# Antibody Fv variants against thioredoxin

The target is thioredoxin from a bilaterian animal: MGDHGNVKIVTDKSDLEKILKDAGGKLVIIDFSAKWCGPCKNIHPKYTALSSQYSDAVFLTVDVDDAEEIAAAYDVSSMPTFVFVKNGKSVERFSGANPTKLEEMINKLK

The starting Fv, with heavy (H:) and light (L:) chains each numbered sequentially: VH: QVQLVQSGAEVKKPGASVKVSCKAFGYDFIDYYIHWVRQAPGQGLEWVGWIDPDNGETNYAQKFQGRVTMTRDTSISTAYMELSRLRSDDTAVYYCARRPRGLYHFKIWGQGTMVTVSS VL: DIQMTQSPSSVSASVGDRVTIACRASESHEHHYNWYQQRPGKAPQLLIYAADFLKSGVPSRFSGSGSGTDFTLTINSLQPEDFATYYCQQLVNNIATFGGGTKLEIK

Folding the sequences together gives this model.
Amino acid sequence: MGDHGNVKIVTDKSDLEKILKDAGGKLVIIDFSAKWCGPCKNIHPKYTALSSQYSDAVFLTVDVDDAEEIAAAYDVSSMPTFVFVKNGKSVERFSGANPTKLEEMINKLK
Amino acid sequence: QVQLVQSGAEVKKPGASVKVSCKAFGYDFIDYYIHWVRQAPGQGLEWVGWIDPDNGETNYAQKFQGRVTMTRDTSISTAYMELSRLRSDDTAVYYCARRPRGLYHFKIWGQGTMVTVSS
Amino acid sequence: DIQMTQSPSSVSASVGDRVTIACRASESHEHHYNWYQQRPGKAPQLLIYAADFLKSGVPSRFSGSGSGTDFTLTINSLQPEDFATYYCQQLVNNIATFGGGTKLEIK
């Protein structure tokens, strides 16, 4: 499983479930992305930078083409979609490459 | 472990109907579209239609409108395709395939069901 | 409503050859374009998605290219297991359309 700085790539649904359980009360961000998604590529440098800046949160990336079961479980139909998880539950989500909203949401929920 | 398992081969006479099943394993059945694609012997792939198992919505290729009915039973994770008023050129292998919402390709296919229509 | 024209309908080639298969759509959405391999008696298998991305596990001798309405599949240095039928496919408005197929036969 590859890692991009402090961003972890997840492909297996059971591994995701373990990560979420192990995170407990820490904020987990899940970036649902695709290799062919232009907006995903555009926001990726910001997402990576945020993962280094907010080291007390867990930053994940899920490629919808490689991890269909995870994408289906979160009802993802457009990319990028960011899902924010605390205590094993999705507490917020939004779609679109909005770096300002992404950082605001991290600060609100961390 | 994700797979689609289809019902066995069928032999039918012209004018009859056939109902092919496609049972899903290893995933949440209602989260994916099920498409049906057929292939006559020695011929190419032909799209028949899809069903959304969550709500039962369907869309059929114009060629099959009025002869095909796609249904599902979510309690047993099974999709069905029924084709009526069969004729000899309906002889084909019928495949089901799942498609994730938001994606445009088919990774997981059933094994195919041979339907033979002969007099 | 979308028409897919695939050419050639068949190719005879030898192990080690380079083969190019073309597909032309009446209209196209660049990221909806896919290629499948089908062996006799088997279901199709996805090779390439979104025009030029290899599915995990597909050998690098396969590549896709193209834009607009013209797309190609290239197989470099054919191997014995590559003799199969190949289909292009596009999905637009939840409607799938397949090309007519290209049968790749050993020379």

All structures and outcomes here come from comparing computed interfaces, and none is measured.

1. Relative to the starting design, L:His31 to Tyr makes the Fv a roughly equivalent predicted binder of the target. This position lies in CDR-L1, one of the light chain's antigen-binding loops, and tyrosine offers a larger aromatic surface than histidine. Neither version can be placed reliably on the target, so there are no trustworthy contacts to compare. The starting design remains the best design so far.

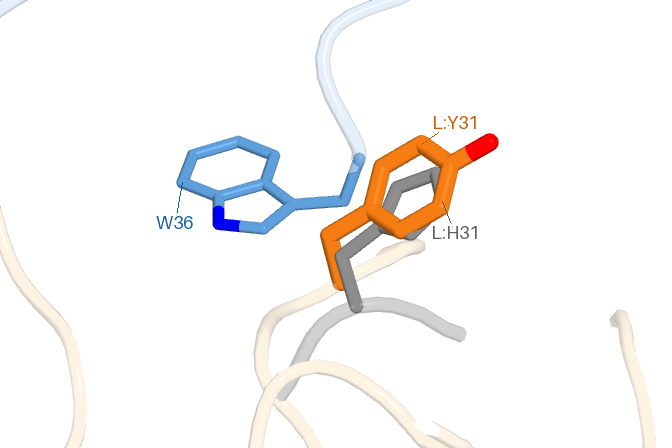
L:His31 to Tyr is shown with target Trp36, with the old side chain in gray, the new one in orange and the target in blue. In every panel, a dashed line is a polar contact in that particular model; only those that persist from model to model count as bonds in the text.

2. The H:Lys107 to Tyr variant shows poorer predicted binding. The mutation replaces a flexible, positively charged side chain in CDR-H3 with a neutral ring. Losing the charge may matter if the loop faces acidic target residues, but the binding geometry is uncertain both before and after, so contacts cannot confirm this. H:Lys107 stays.

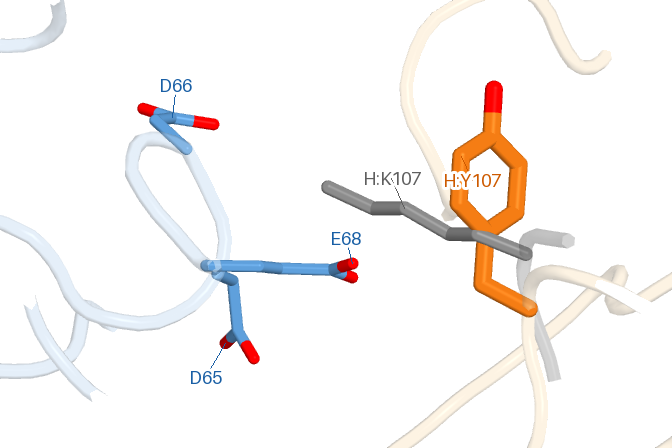
H:Lys107 to Tyr is shown with target Asp65, Asp66 and Glu68.

3. The candidate combining H:Arg98 to Thr with L:Tyr49 to Arg is predicted to bind less strongly than the best design so far. It removes a positive charge from the base of CDR-H3 and puts one in place of an aromatic ring in the light-chain framework. The Fv still has no well-defined position on the target, and the loss cannot be assigned to either mutation alone. Neither is kept.

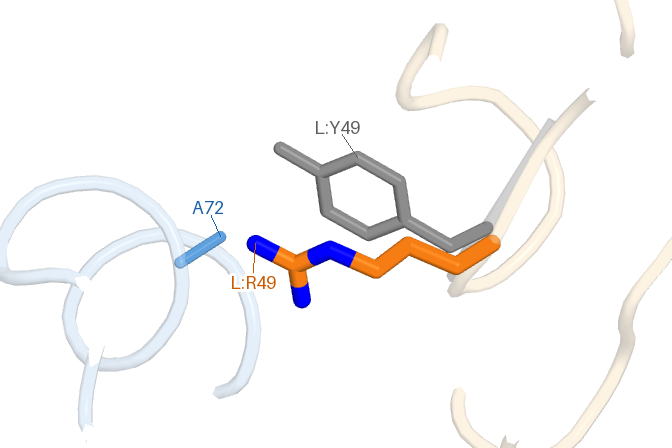
L:Tyr49 to Arg is shown with target Ala72, with the old binder superimposed on the new pose.

4. With H:Asp31 to Lys and L:Phe53 to Ile together, predicted binding improves greatly. The previously uncertain complex now takes on a well-defined arrangement. In CDR-H1, H:Lys31 forms a salt bridge with target Asp75 and rests against target Ala72. In CDR-L2, L:Ile53 lies against target Lys35 and Trp36. An aspartate near target Asp75 would probably be repelled, whereas lysine offers both the opposite charge and a hydrocarbon stem that can cover an alanine. Isoleucine may fit beside the tryptophan more easily than a broad phenyl ring does. Both explanations are plausible, but the gain belongs to the pair, and both mutations are carried forward.

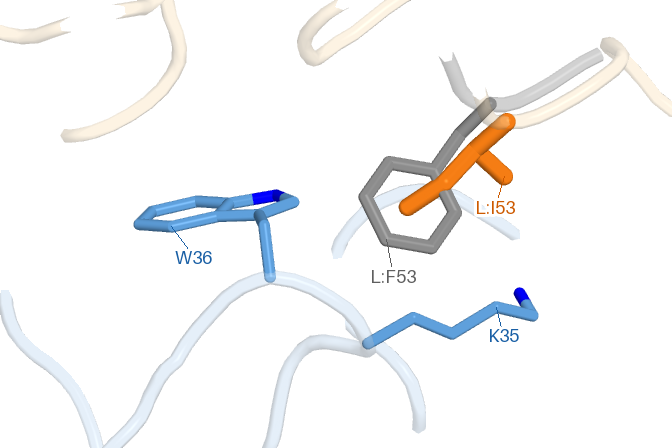
L:Phe53 to Ile is shown with target Lys35 and Trp36.

5. The H:Tyr32 to Phe change helps predicted binding. This CDR-H1 tyrosine makes hydrogen bonds to the backbone of target Glu68 and to target Glu69, and it touches target Ala72. Phenylalanine lacks the hydroxyl and gives up those bonds, but its ring sits against both Glu68 and Ala72. A hydrogen bond at an interface has to repay the cost of stripping water from its partners. Here it may not do so, or the ring may simply settle better without the hydroxyl. H:Phe32 joins the best design so far.

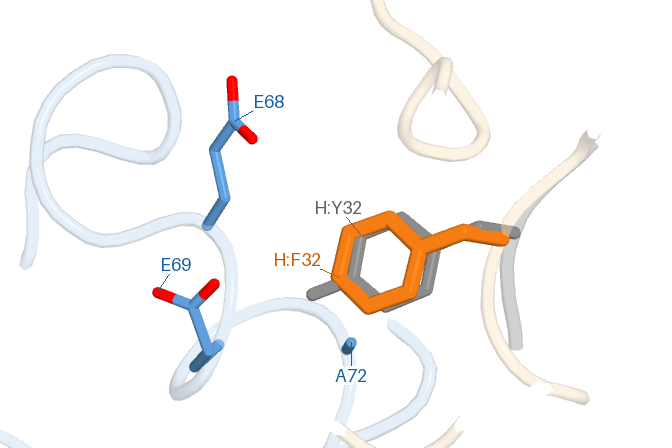
H:Tyr32 to Phe is shown with target Glu68, Glu69 and Ala72.

6. With H:Arg98 to Tyr and L:Ile53 to Tyr, the Fv is expected to bind far less tightly. Beforehand, H:Arg98 forms salt bridges with target Glu68 and Glu69, while L:Ile53 meets target Lys35 and Trp36. Afterward, the complex no longer has a dependable geometry. A neutral tyrosine cannot replace arginine's charge pairing, and an aromatic ring at L:53 may be too bulky, though this candidate does not separate the two effects. Both mutations are dropped.

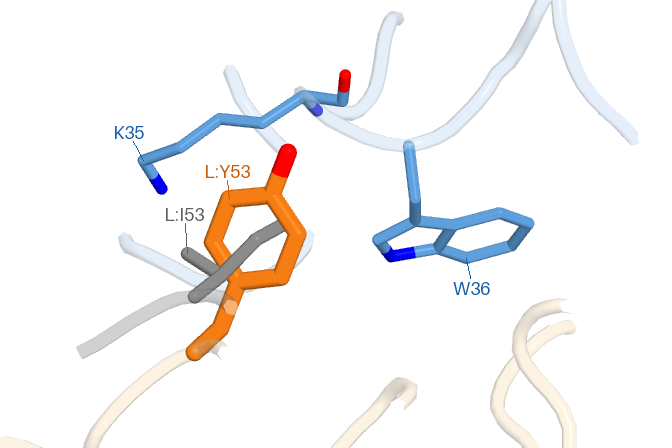
L:Ile53 to Tyr is shown with target Lys35 and Trp36.

7. Relative to the best design so far, H:Arg101 to Ser with H:Gly102 to Ala makes the Fv a poorer predicted binder. At H:101 in CDR-H3, arginine and serine alike only graze target Val76 and Ser77. H:Gly102 lightly brushes target Trp36, Ser77 and Met79, whereas alanine makes firmer contact with the latter two. That closer contact does not explain the decline. The cost may lie in the lost positive charge or in backbone shapes that glycine adopts more easily than alanine. The loop stays as it was.

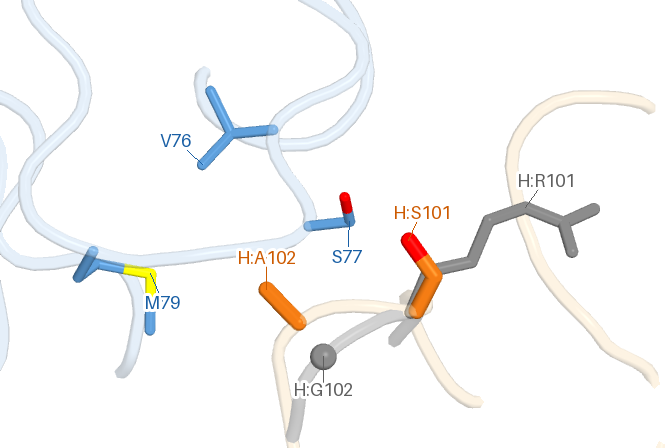
H:Gly102 to Ala and H:Arg101 to Ser are shown with target Val76, Ser77 and Met79.

8. The variant carrying H:Pro100 to Leu and H:Leu103 to Thr shows better predicted binding. Within CDR-H3, H:Pro100 contacts target Glu68, and leucine extends that contact to target Ala72, one helical turn away. H:Leu103 lies against target Val64 and Asp65, while the smaller threonine only skims these and Glu68. Elsewhere, H:Lys31 gains a hydrogen bond to the backbone of target Ala72, and H:Lys107 loses its packing and salt bridge with target Glu68. Better coverage of the helix may outweigh the losses, although neither mutation is tested alone. Both are carried forward.

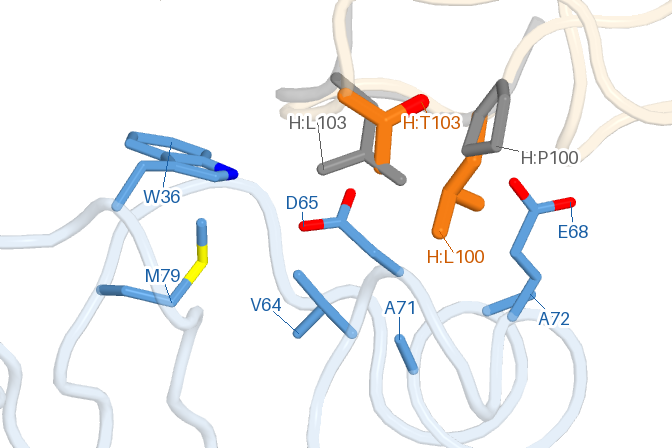
H:Leu103 to Thr and H:Pro100 to Leu are shown with target Trp36, Val64, Asp65, Glu68, Ala71, Ala72 and Met79.

9. The candidate with H:Tyr104 to Val and H:Lys107 to Asn is computed to bind less strongly than the best design so far. H:Tyr104 leans on target Trp36, but valine finds no lasting contact with the target. H:Lys107 donates a hydrogen bond to the backbone of target Asp65, whereas asparagine only brushes target Glu68. Both CDR-H3 replacements are shorter and probably fail to reach the old partners, and asparagine also removes a positive charge near an acidic surface. Neither is kept.

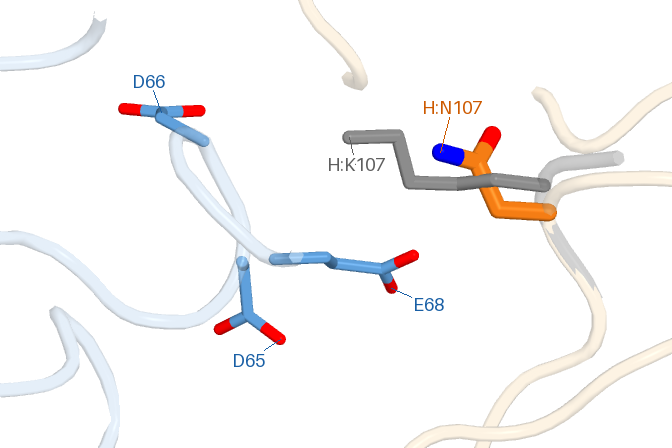
H:Lys107 to Asn is shown with target Asp65, Asp66 and Glu68.

10. With H:Tyr27 to Gly and H:Leu100 to Ile, modelled binding suffers. At H:27 in CDR-H1, both tyrosine and glycine have only marginal contact with target Glu69. H:Ile100 retains leucine's contacts with target Glu68 and Ala72 and adds Ala71. New packing also appears between H:Val2 and target Glu69, H:Thr103 and target Asp65, and H:Lys107 and target Glu68. The contacts therefore do not account for the result. Glycine might loosen CDR-H1, or isoleucine's branch near the backbone might strain CDR-H3. The best design so far is unchanged.

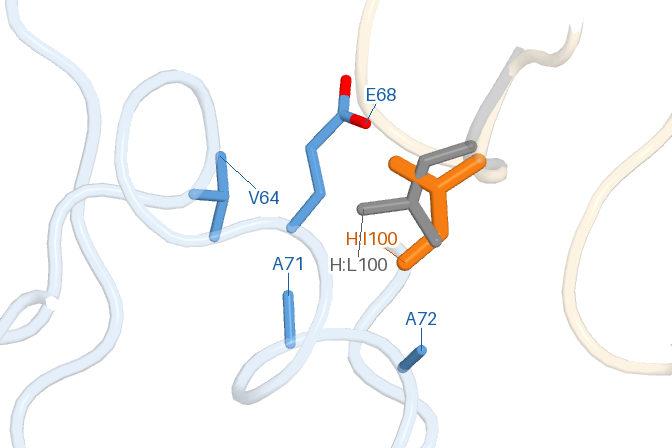
H:Leu100 to Ile is shown with target Val64, Glu68, Ala71 and Ala72.

11. The H:Arg98 to Asn change greatly hurts predicted binding. The salt bridges to target Glu68 and Glu69 disappear, and the short, neutral asparagine holds no consistent contact. H:Phe32 also loses touch with target Ala72, and H:Lys107 trades its hydrogen bond to the backbone of target Asp65 for packing against Glu68. Because this mutation comes alone, it isolates the importance of H:Arg98, whose length and charge likely anchor the Fv on the acidic helix. That reading also fits the losses in the candidates carrying threonine or tyrosine here. Arginine stays.

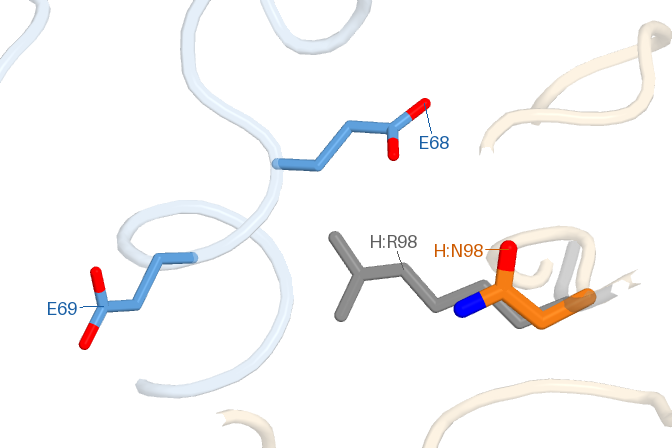
H:Arg98 to Asn is shown with target Glu68 and Glu69.

12. With H:Arg101 to Lys and L:His31 to Ile, the Fv is predicted to bind about as tightly as before. H:Lys101 preserves arginine's charge and its glancing contact with target Val76 and Ser77. L:Ile31 reaches target Trp36, where histidine has no stable partner, yet the pair brings no clear benefit. Together with the similar result for tyrosine, this suggests that L:31 is tolerant, although opposing effects could be cancelling here. Neither mutation is adopted.

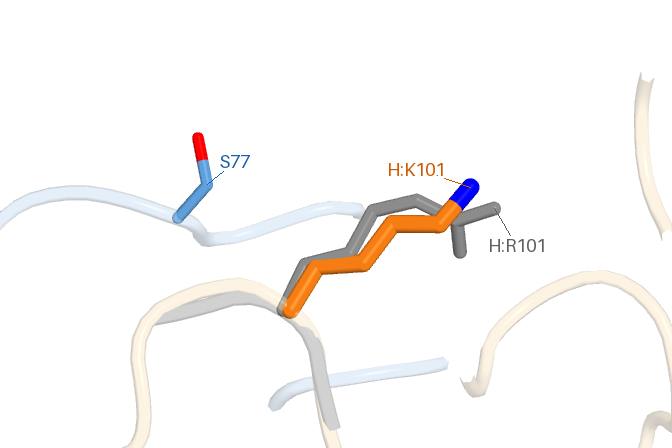
H:Arg101 to Lys is shown with target Ser77.

13. Relative to the best design so far, L:Tyr49 to Phe makes the Fv a poorer predicted binder. Either ring at this framework position sits against target Trp36 and Asp65, so the contacts leave the difference unexplained. The hydroxyl may suit the polar surroundings of Asp65 even without a distinct hydrogen bond. The same substitution is favorable at H:32, which shows how much the value of a hydroxyl depends on its setting. L:Tyr49 is retained.

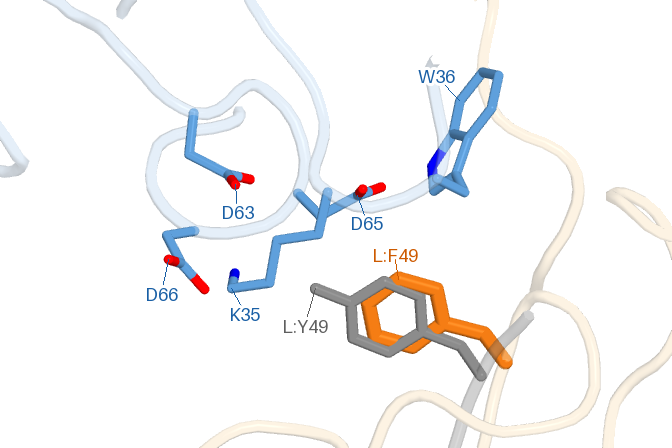
L:Tyr49 to Phe is shown with target Lys35, Trp36, Asp63, Asp65 and Asp66.

14. The variant with H:Tyr27 to Lys and H:Leu100 to Lys shows much poorer predicted binding. The faint contact at H:27 shifts from target Glu69 to target Lys13. H:Lys100 still meets target Glu68 and Ala72, adds Ala71, and donates a hydrogen bond to the backbone of target Val76. H:Val2 gains contact with target Glu69, while H:Lys107 gains contact with target Glu68 and a hydrogen bond to the backbone of target Asp66. These additions do not explain so large a loss. Partly burying a charge in leucine's place may be costly, as may bringing H:Lys27 near another lysine. Both mutations are set aside.

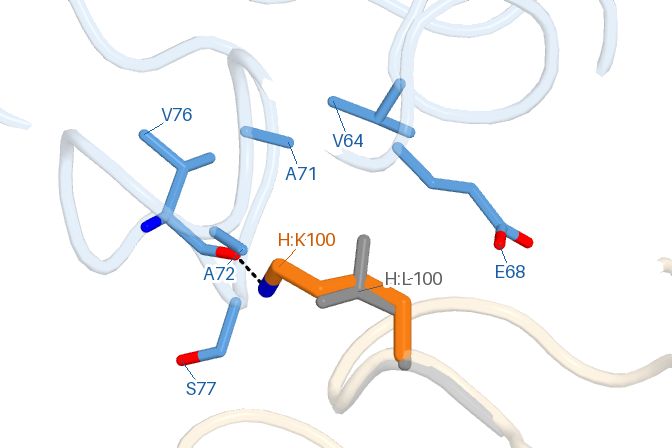
H:Leu100 to Lys is shown with target Val64, Glu68, Ala71, Ala72, Val76 and Ser77.

15. The candidate with H:Gly26 to Pro and H:Phe32 to Leu is predicted to bind far less strongly than the best design so far. H:Gly26 grazes target Glu69 and H:Phe32 covers target Glu68 and Ala72, but neither replacement keeps a steady hold on the target. H:Tyr27 gains packing with target Glu69 and H:Lys31 with target Asp75, while H:Arg98 loses its salt bridge to Glu69. Leucine may lack the reach and flat face of the ring, and proline may reshape CDR-H1. Neither is carried forward.

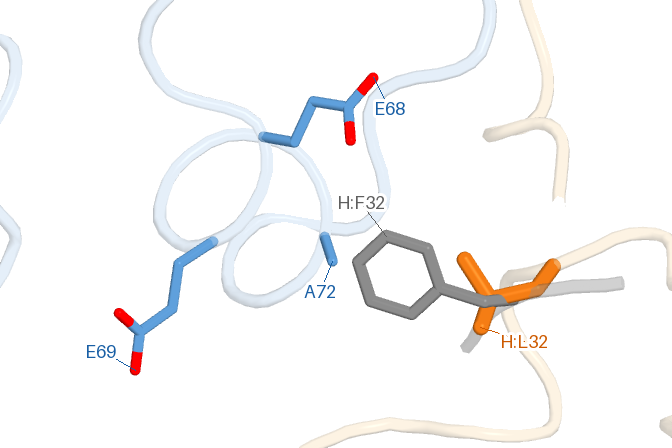
H:Phe32 to Leu is shown with target Glu68, Glu69 and Ala72.

The best design overall is candidate 8, which carries H:Asp31 to Lys, H:Tyr32 to Phe, H:Pro100 to Leu, H:Leu103 to Thr and L:Phe53 to Ile. Its interface is modelled with confidence, and it is predicted to bind far better than the starting design.

Its sequence is: VH: QVQLVQSGAEVKKPGASVKVSCKAFGYDFIKFYIHWVRQAPGQGLEWVGWIDPDNGETNYAQKFQGRVTMTRDTSISTAYMELSRLRSDDTAVYYCARRLRGTYHFKIWGQGTMVTVSS VL: DIQMTQSPSSVSASVGDRVTIACRASESHEHHYNWYQQRPGKAPQLLIYAADILKSGVPSRFSGSGSGTDFTLTINSLQPEDFATYYCQQLVNNIATFGGGTKLEIK

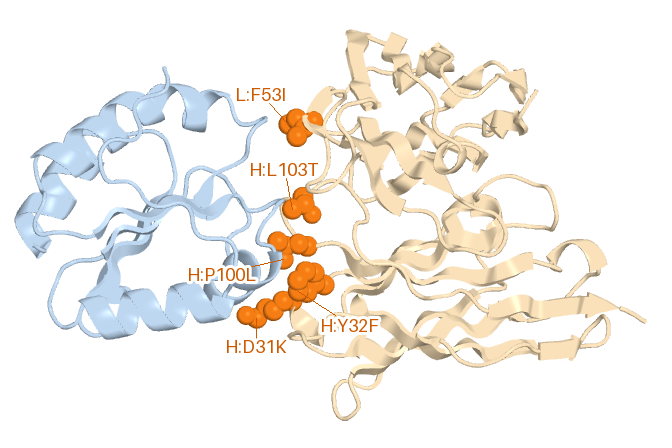
The whole final complex is shown with the target in pale blue, the binder in pale orange and the side chains that differ from the start as orange spheres.

The predictions favor a binder that meets this target's acidic surface with long, well-placed positive side chains. H:Arg98, paired with target Glu68 and Glu69, has the clearest support. H:Lys31 pairs with target Asp75, while H:His105 hydrogen-bonds to target Asp65 and H:Lys107 to its backbone. Beside these, the predictions favor nonpolar cover for the target helix at Glu68 and Ala72, supplied by a phenyl ring at H:32 and leucine at H:100. Target Trp36 forms a second center, surrounded by the aromatic H:Tyr104 and L:Tyr49, the small L:Ala50 and the aliphatic L:Ile53.

The predictions argue against replacing H:Arg98 or H:Lys107 with neutral residues, and against removing the hydroxyl of L:Tyr49. Paired mutations suggest, less directly, avoiding a charge at H:100, a bulky ring at L:53, and the loss of the rings at H:32 and H:104. Extra contacts alone are a poor guide, since several candidates add them and are still predicted to bind less well.